Biochemist: The target is the LicD/FKTN/FKRP nucleotidyltransferase domain-containing protein from Bradymonas sediminis: MNMAQCKENLFVLADILDAQSIRYGIIYGTLLGAIRDNGFIPWDEDVDLFVLDEDRQLFLSLLFEMRQEDLEVVRYTGDLLSLMRGSDYIDIYFMRRKLFGDRVCGADRLRARFFETRETIQFLGRSFPTVAEPEAFLDYAYGKDWKTPIKHKHAEVVPVYNRCKSLIRVAQIKATERLKNVAKTFIGR

The starting minibinder is: MEIRPATPEEKEIFLELVKSVIEGNPKKYSKEELIEKLREQFGIRAENGQIDMELALSVAEAYLSQ

Predicted starting complex, target first:
Amino acid sequence: MNMAQCKENLFVLADILDAQSIRYGIIYGTLLGAIRDNGFIPWDEDVDLFVLDEDRQLFLSLLFEMRQEDLEVVRYTGDLLSLMRGSDYIDIYFMRRKLFGDRVCGADRLRARFFETRETIQFLGRSFPTVAEPEAFLDYAYGKDWKTPIKHKHAEVVPVYNRCKSLIRVAQIKATERLKNVAKTFIGR
Amino acid sequence: MEIRPATPEEKEIFLELVKSVIEGNPKKYSKEELIEKLREQFGIRAENGQIDMELALSVAEAYLSQ
Repeated sequence: MNMAQCKENLFVLADILDAQSIRYGIIYGTLLGAIRDNGFIPWDEDVDLFVLDEDRQLFLSLLFEMRQEDLEVVRYTGDLLSLMRGSDYIDIYFMRRKLFGDRVCGADRLRARFFETRETIQFLGRSFPTVAEPEAFLDYAYGKDWKTPIKHKHAEVVPVYNRCKSLIRVAQIKATERLKNVAKTFIGR
Repeated sequence: MEIRPATPEEKEIFLELVKSVIEGNPKKYSKEELIEKLREQFGIRAENGQIDMELALSVAEAYLSQ
């Protein structure tokens, strides 16, 4: 990870999201680094953000603005979107709301308590939103020993990226149906 | 930061590009031309030489819902 590039990429994206009041926050390894290490985890490979699914459409409508800052989409599979700028990338986890407020990202289910509100933390000299109860979230995601640095430790809640591969086949079928629906919309305009 | 919103014309260009693929009209745009236009204007990269049609359609739906 190039820490200076990752900081610049995060700040550029955050400015776009803040300007549109998109409900996002730092999460997973980025949140762990912010709280435990007061910075990026040195062996981390990406920046991790969530976006509440209610704002997914608004987020996607900002691709032109993101392009002006050299952010390019390099992956979009179900609930995972990856933006690249330079040689480093940001993973966006869209958090779909279930009936009682729990969130689903791909196959992973996350407790409502972490997403009912957002907390603000200091990271890299700037305020960022994050999940409610950030230390409780880290206990949940990494287990009780997250405060001890362990090289290559992964969240016990596996990032959606690897699990989304099993859902690609279903998304391809639904994309065919969406193609038909979008074509009807264009014709009716 | 001096970021501007897409103009209505730029949104219509994106929607036209996606429409040409949906209608199966490769004579208007080759696959390579579509990939280049989507990346140059909207930052949509092809993966392994293939267009991410789920992304392009999701963005088209987002523009139409505005």

Structural biologist: All structures and binding changes here are computational predictions, not measurements.

Biochemist: Does F42->W/E61->M in the binder increase binding, decrease it or leave it unchanged?

Structural biologist: It sharply decreases predicted binding, and no reliable pose emerges. Originally, F42 in helix 2 rests against target F64, and E61 in helix 3 forms a salt bridge with target R178. Tryptophan may crowd the first contact; methionine cannot supply the second's charge.

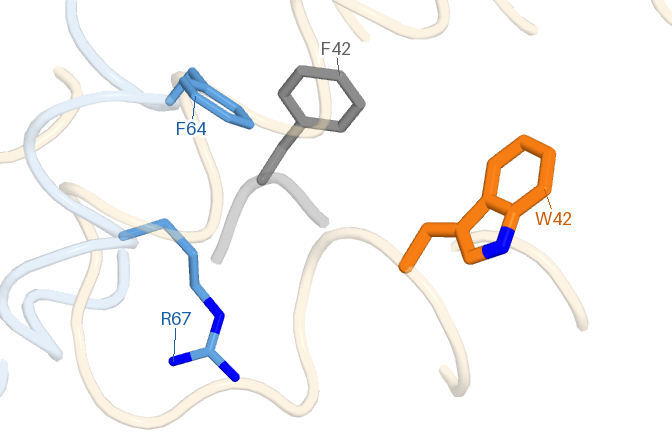
F42->W by target F64 and R67, overlaid on the earlier pose, with the old side chain gray, the new orange and target residues blue. Each close-up shows one of several predicted models, with close polar atoms joined by dashes; only those that persist from model to model count as bonds in the text.

Biochemist: What would you anticipate from A60->L/L64->F?

Structural biologist: A steep predicted decline, with placement uncertain. In the starting helix 3, A60 makes no lasting contact and L64 touches target T185. Both side chains grow, so crowding is plausible.

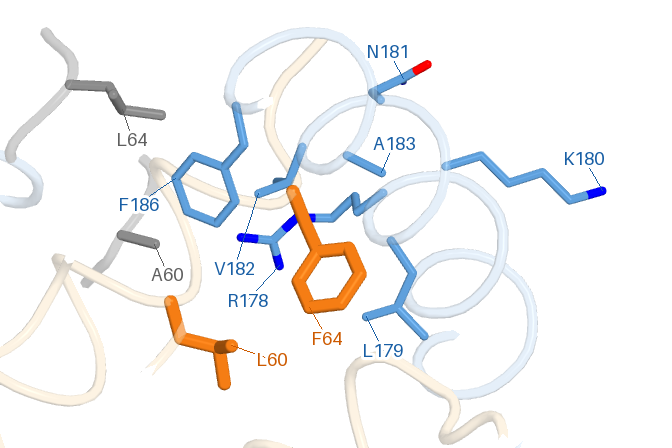
A60->L/L64->F on the earlier pose, near target L179, V182 and F186.

Biochemist: Is binding better or worse with L15->W/G43->K?

Structural biologist: Much worse, most likely, with no dependable pose. L15 in helix 1 normally meets target F186, while loop residue G43 hydrogen-bonds to target V73, backbone to backbone. That close approach may need glycine's small size.

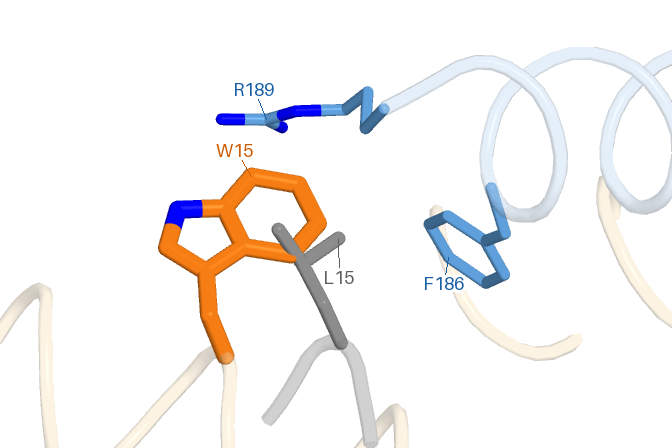
L15->W on the earlier pose, near target F186 and R189.

Biochemist: How would you classify L15->Q/R39->H?

Structural biologist: A large predicted decrease, again without a trustworthy pose. Glutamine puts a polar group where leucine meets target F186. R39 in helix 2 has a backbone hydrogen bond with target R67 and a salt bridge with target E72, which the shorter, mostly neutral histidine is unlikely to preserve.

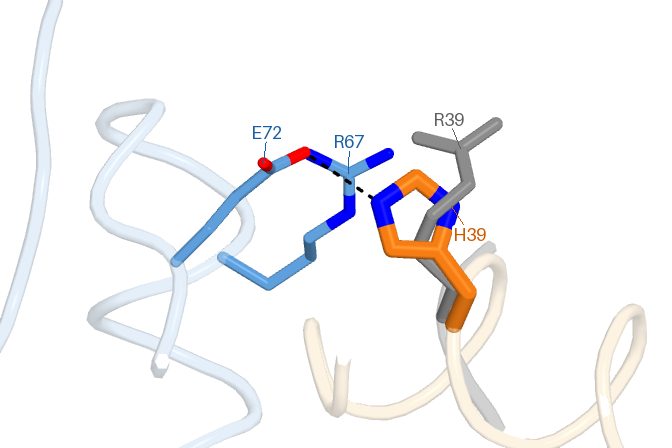
R39->H with target R67 and E72.

Biochemist: What should I expect from E2->Q/E10->T?

Structural biologist: A major predicted decline, leaving the pose unresolved. E2 only grazes target Q68 beforehand, while E10 in helix 1 lies against target F64. Threonine may lack the reach, though these contacts hardly explain so large a loss.

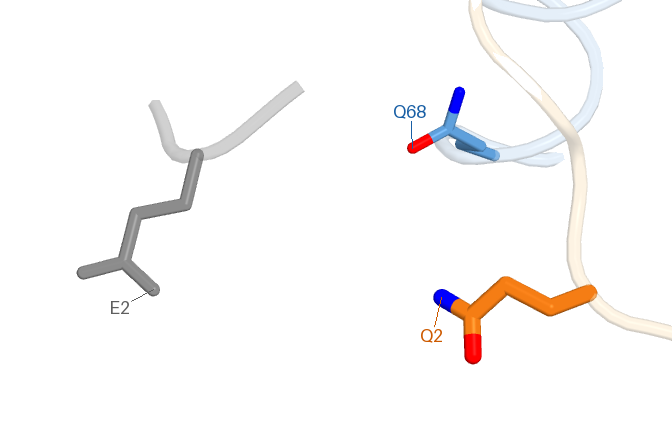
E2->Q on the earlier pose, beside target Q68.

Biochemist: Does R39->K/L64->I help or hurt?

Structural biologist: It hurts considerably in the prediction. The binder shifts, position 39 loses target R67 and E72, and position 64 loses target T185. Keeping charge and hydrophobicity is apparently insufficient, so shape may matter at either site.

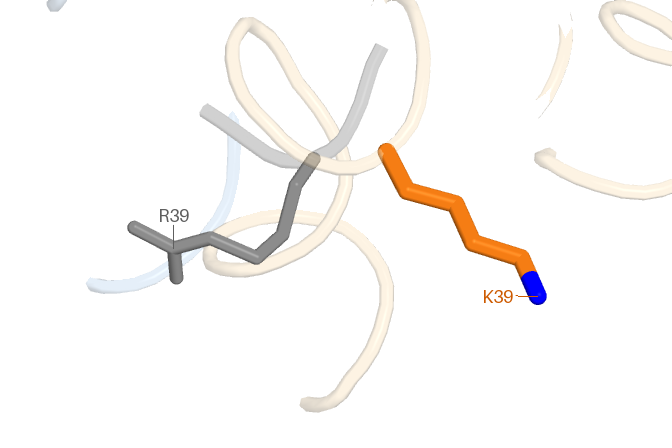
R39->K, with the old binder overlaid on the new pose.

Biochemist: Which way does E40->Q/L57->W move binding?

Structural biologist: Far down, computationally, with no convincing pose. E40's hydrogen bond with target R67 involves backbone, so glutamine could in principle keep it. L57 in helix 3 sits against target L179, where tryptophan may be too bulky.

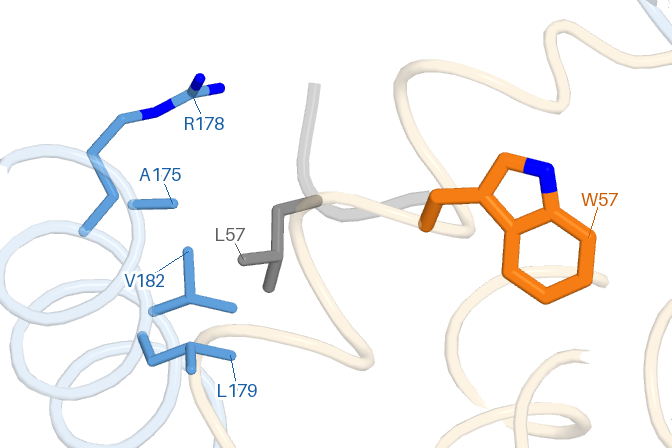
L57->W on the earlier pose, near target R178, L179 and V182.

Biochemist: What outcome would E2->Q/L55->A have?

Structural biologist: A severe predicted decline. L55 in helix 3 nestles against target L63, V73 and Y76; alanine loses all three, position 2 leaves target Q68, and the binder moves. Lost hydrophobic packing is a reasonable suspect, although E2->Q also features in an earlier poor variant.

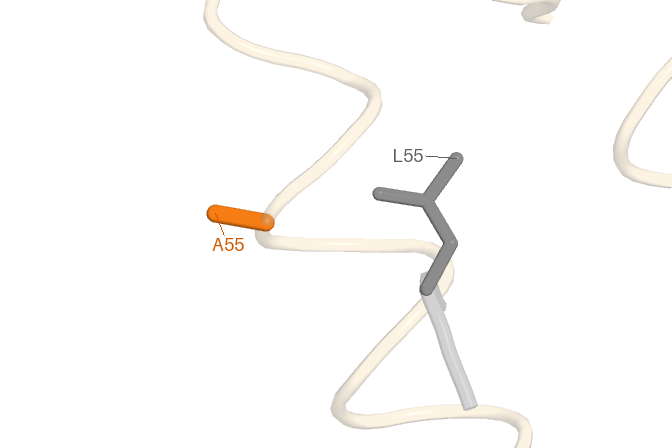
L55->A, with the old binder overlaid on the new pose.

Biochemist: Better or worse with P26->H/S58->A?

Structural biologist: Much better, the model says, making this the current lead. Loop position 26 has no stable target contact either way. Position 58 in helix 3 exchanges a hydrogen bond to target R178 for glancing contact with target L60 and Y76. Alanine favors helices and may suit those hydrophobic neighbors, but neither change can be credited alone.

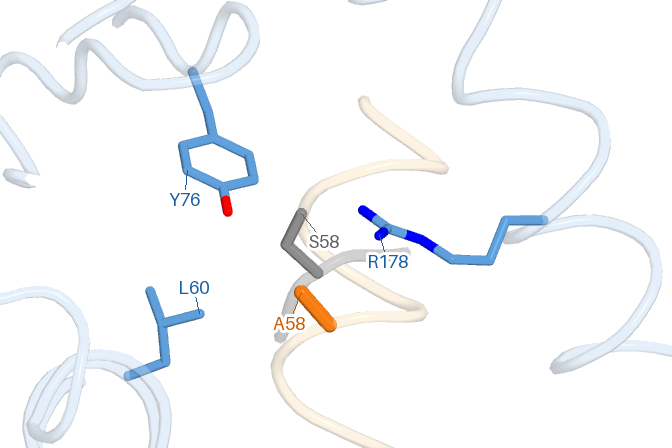
S58->A with target L60, Y76 and R178.

Biochemist: On that lead, how would you classify I3->V/F42->L?

Structural biologist: A large predicted decrease. Loop residue I3 contacts target I16, E65 and E69; valine holds none of them. Position 42 moves from target F64 to V73 as the binder shifts, suggesting that leucine substitutes poorly for the aromatic ring.

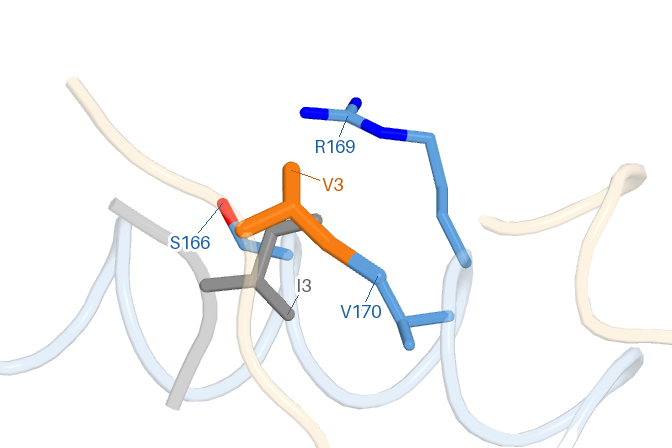
I3->V near target S166, R169 and V170, with the old binder overlaid on the new pose.

Biochemist: What do you anticipate for E40->V/F42->G?

Structural biologist: A heavy predicted decline. Valine only brushes target R67, without the hydrogen bond, and glycine gives up target F64, merely skimming target L63. Both residues also tend to weaken helices, which may unsettle helix 2.

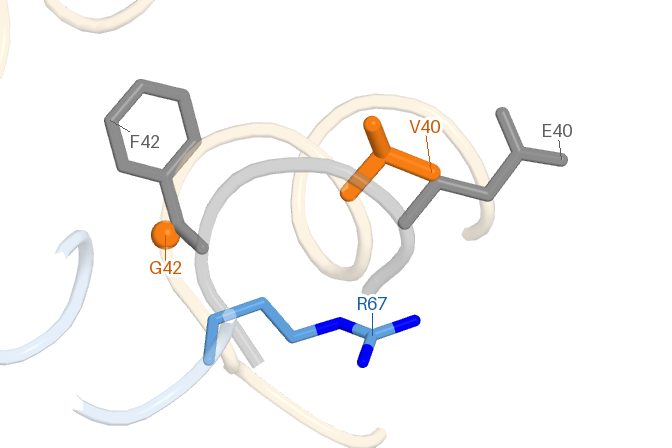
E40->V/F42->G near target R67, with the old binder overlaid on the new pose.

Biochemist: Does binding improve or worsen with R4->K/Y63->F?

Structural biologist: It is predicted to worsen greatly, and the binder docks differently. Position 4 loses its packing with target F64 and its backbone hydrogen bond with target Q68; position 63 leaves target S61. Arginine's guanidinium or tyrosine's hydroxyl may matter.

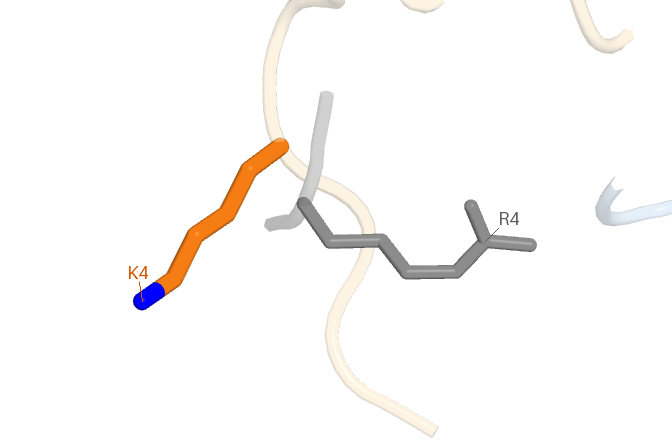
R4->K, with the old binder overlaid on the new pose.

Biochemist: Does A56->L/L64->Q raise binding, lower it or neither?

Structural biologist: It raises predicted binding and becomes the current lead. Position 56 in helix 3 stays off the target, and position 64 gives up target F186, its partner in the previous lead. Elsewhere, binder R45 gains a backbone hydrogen bond with target V73, and binder E61 a hydrogen bond with target Q57. The benefit may be indirect, through how the binder settles.

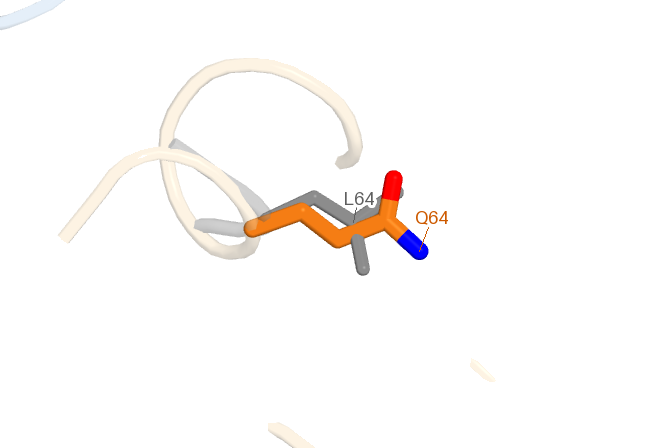
L64->Q, with the old binder overlaid on the new pose.

Biochemist: What would R45->M/L55->T do to that lead?

Structural biologist: Predicted binding declines, and the pose changes. At loop position 45, methionine touches target V73 and V74 but loses the backbone hydrogen bond and the salt bridge with target E72. Threonine loses target V73 and Y76, suggesting again that position 55 needs hydrophobic bulk.

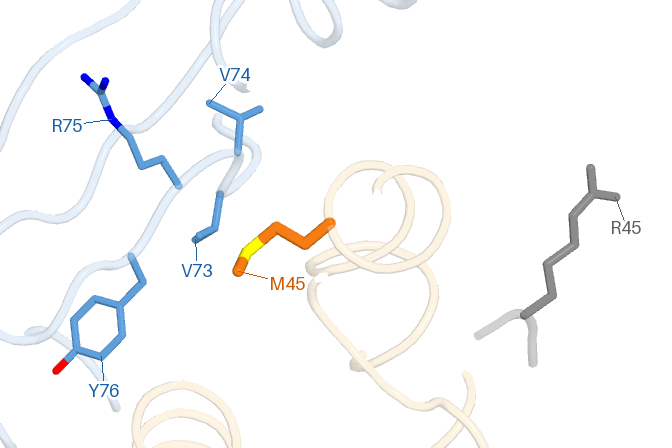
R45->M near target V73, V74 and Y76, with the old binder overlaid on the new pose.

Biochemist: Is I3->T/E54->D better or worse?

Structural biologist: Most likely neither, so the current lead stays. Threonine loses target I16 but keeps E65, Q68 and E69, polar neighbors that may suit it. The shorter aspartate in helix 3 only grazes target Y76, where glutamate packs against it.

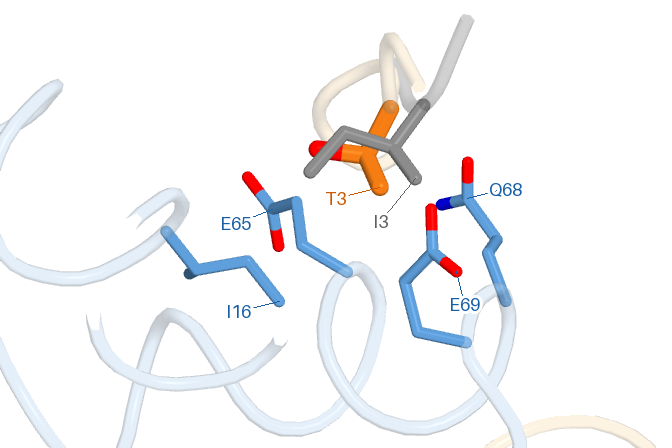
I3->T with target I16, E65, Q68 and E69.

Biochemist: How would you classify E47->Q/Y63->I?

Structural biologist: A predicted decrease. Loop position 47 goes from no lasting contact to brushing target V74 and R75, while position 63 loosens against target S61. Contacts gained elsewhere, such as binder V59 with target L63, apparently don't compensate.

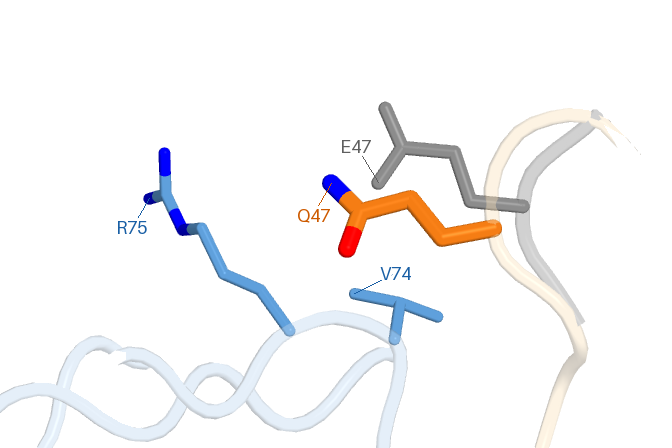
E47->Q near target V74 and R75, with the old binder overlaid on the new pose.

Biochemist: Which design comes out best?

Structural biologist: The one carrying P26->H/A56->L/S58->A/L64->Q, with a confidently modelled interface and far better predicted binding than the start: MEIRPATPEEKEIFLELVKSVIEGNHKKYSKEELIEKLREQFGIRAENGQIDMELLLAVAEAYQSQ

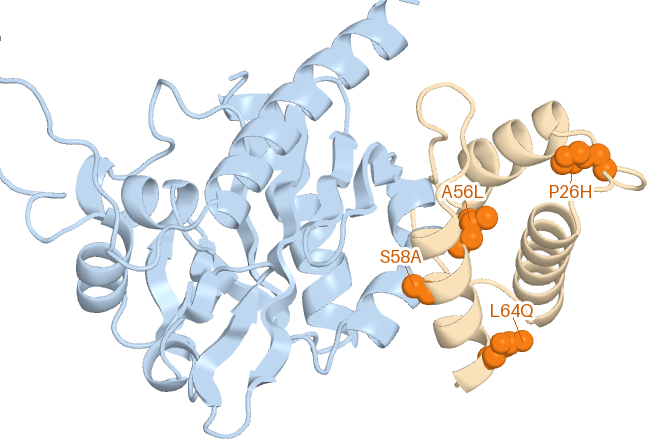
The final complex, with the target pale blue, the binder pale orange and changed side chains as orange spheres.

Biochemist: So what does this target want?

Structural biologist: The predictions favor covering target F64 with binder F42, supported by R4, A6 and E10, and placing a sizeable hydrophobic residue, L55, against target V73 and Y76. They favor arginines at binder 39 and 45 beside target E72, backbone pairing of G43 and R45 with target V73, and tyrosine at binder 63 against target S61.

The best design also has alanine at 58 and polar glutamine at 64, and needs no steady contact with target R178 or F186. Binder positions 3 and 54 tolerate threonine and aspartate.

The predictions argue against resizing F42, shrinking L55 or replacing the interface arginines, even with lysine. Because the changes come in pairs, each single-position preference remains an inference.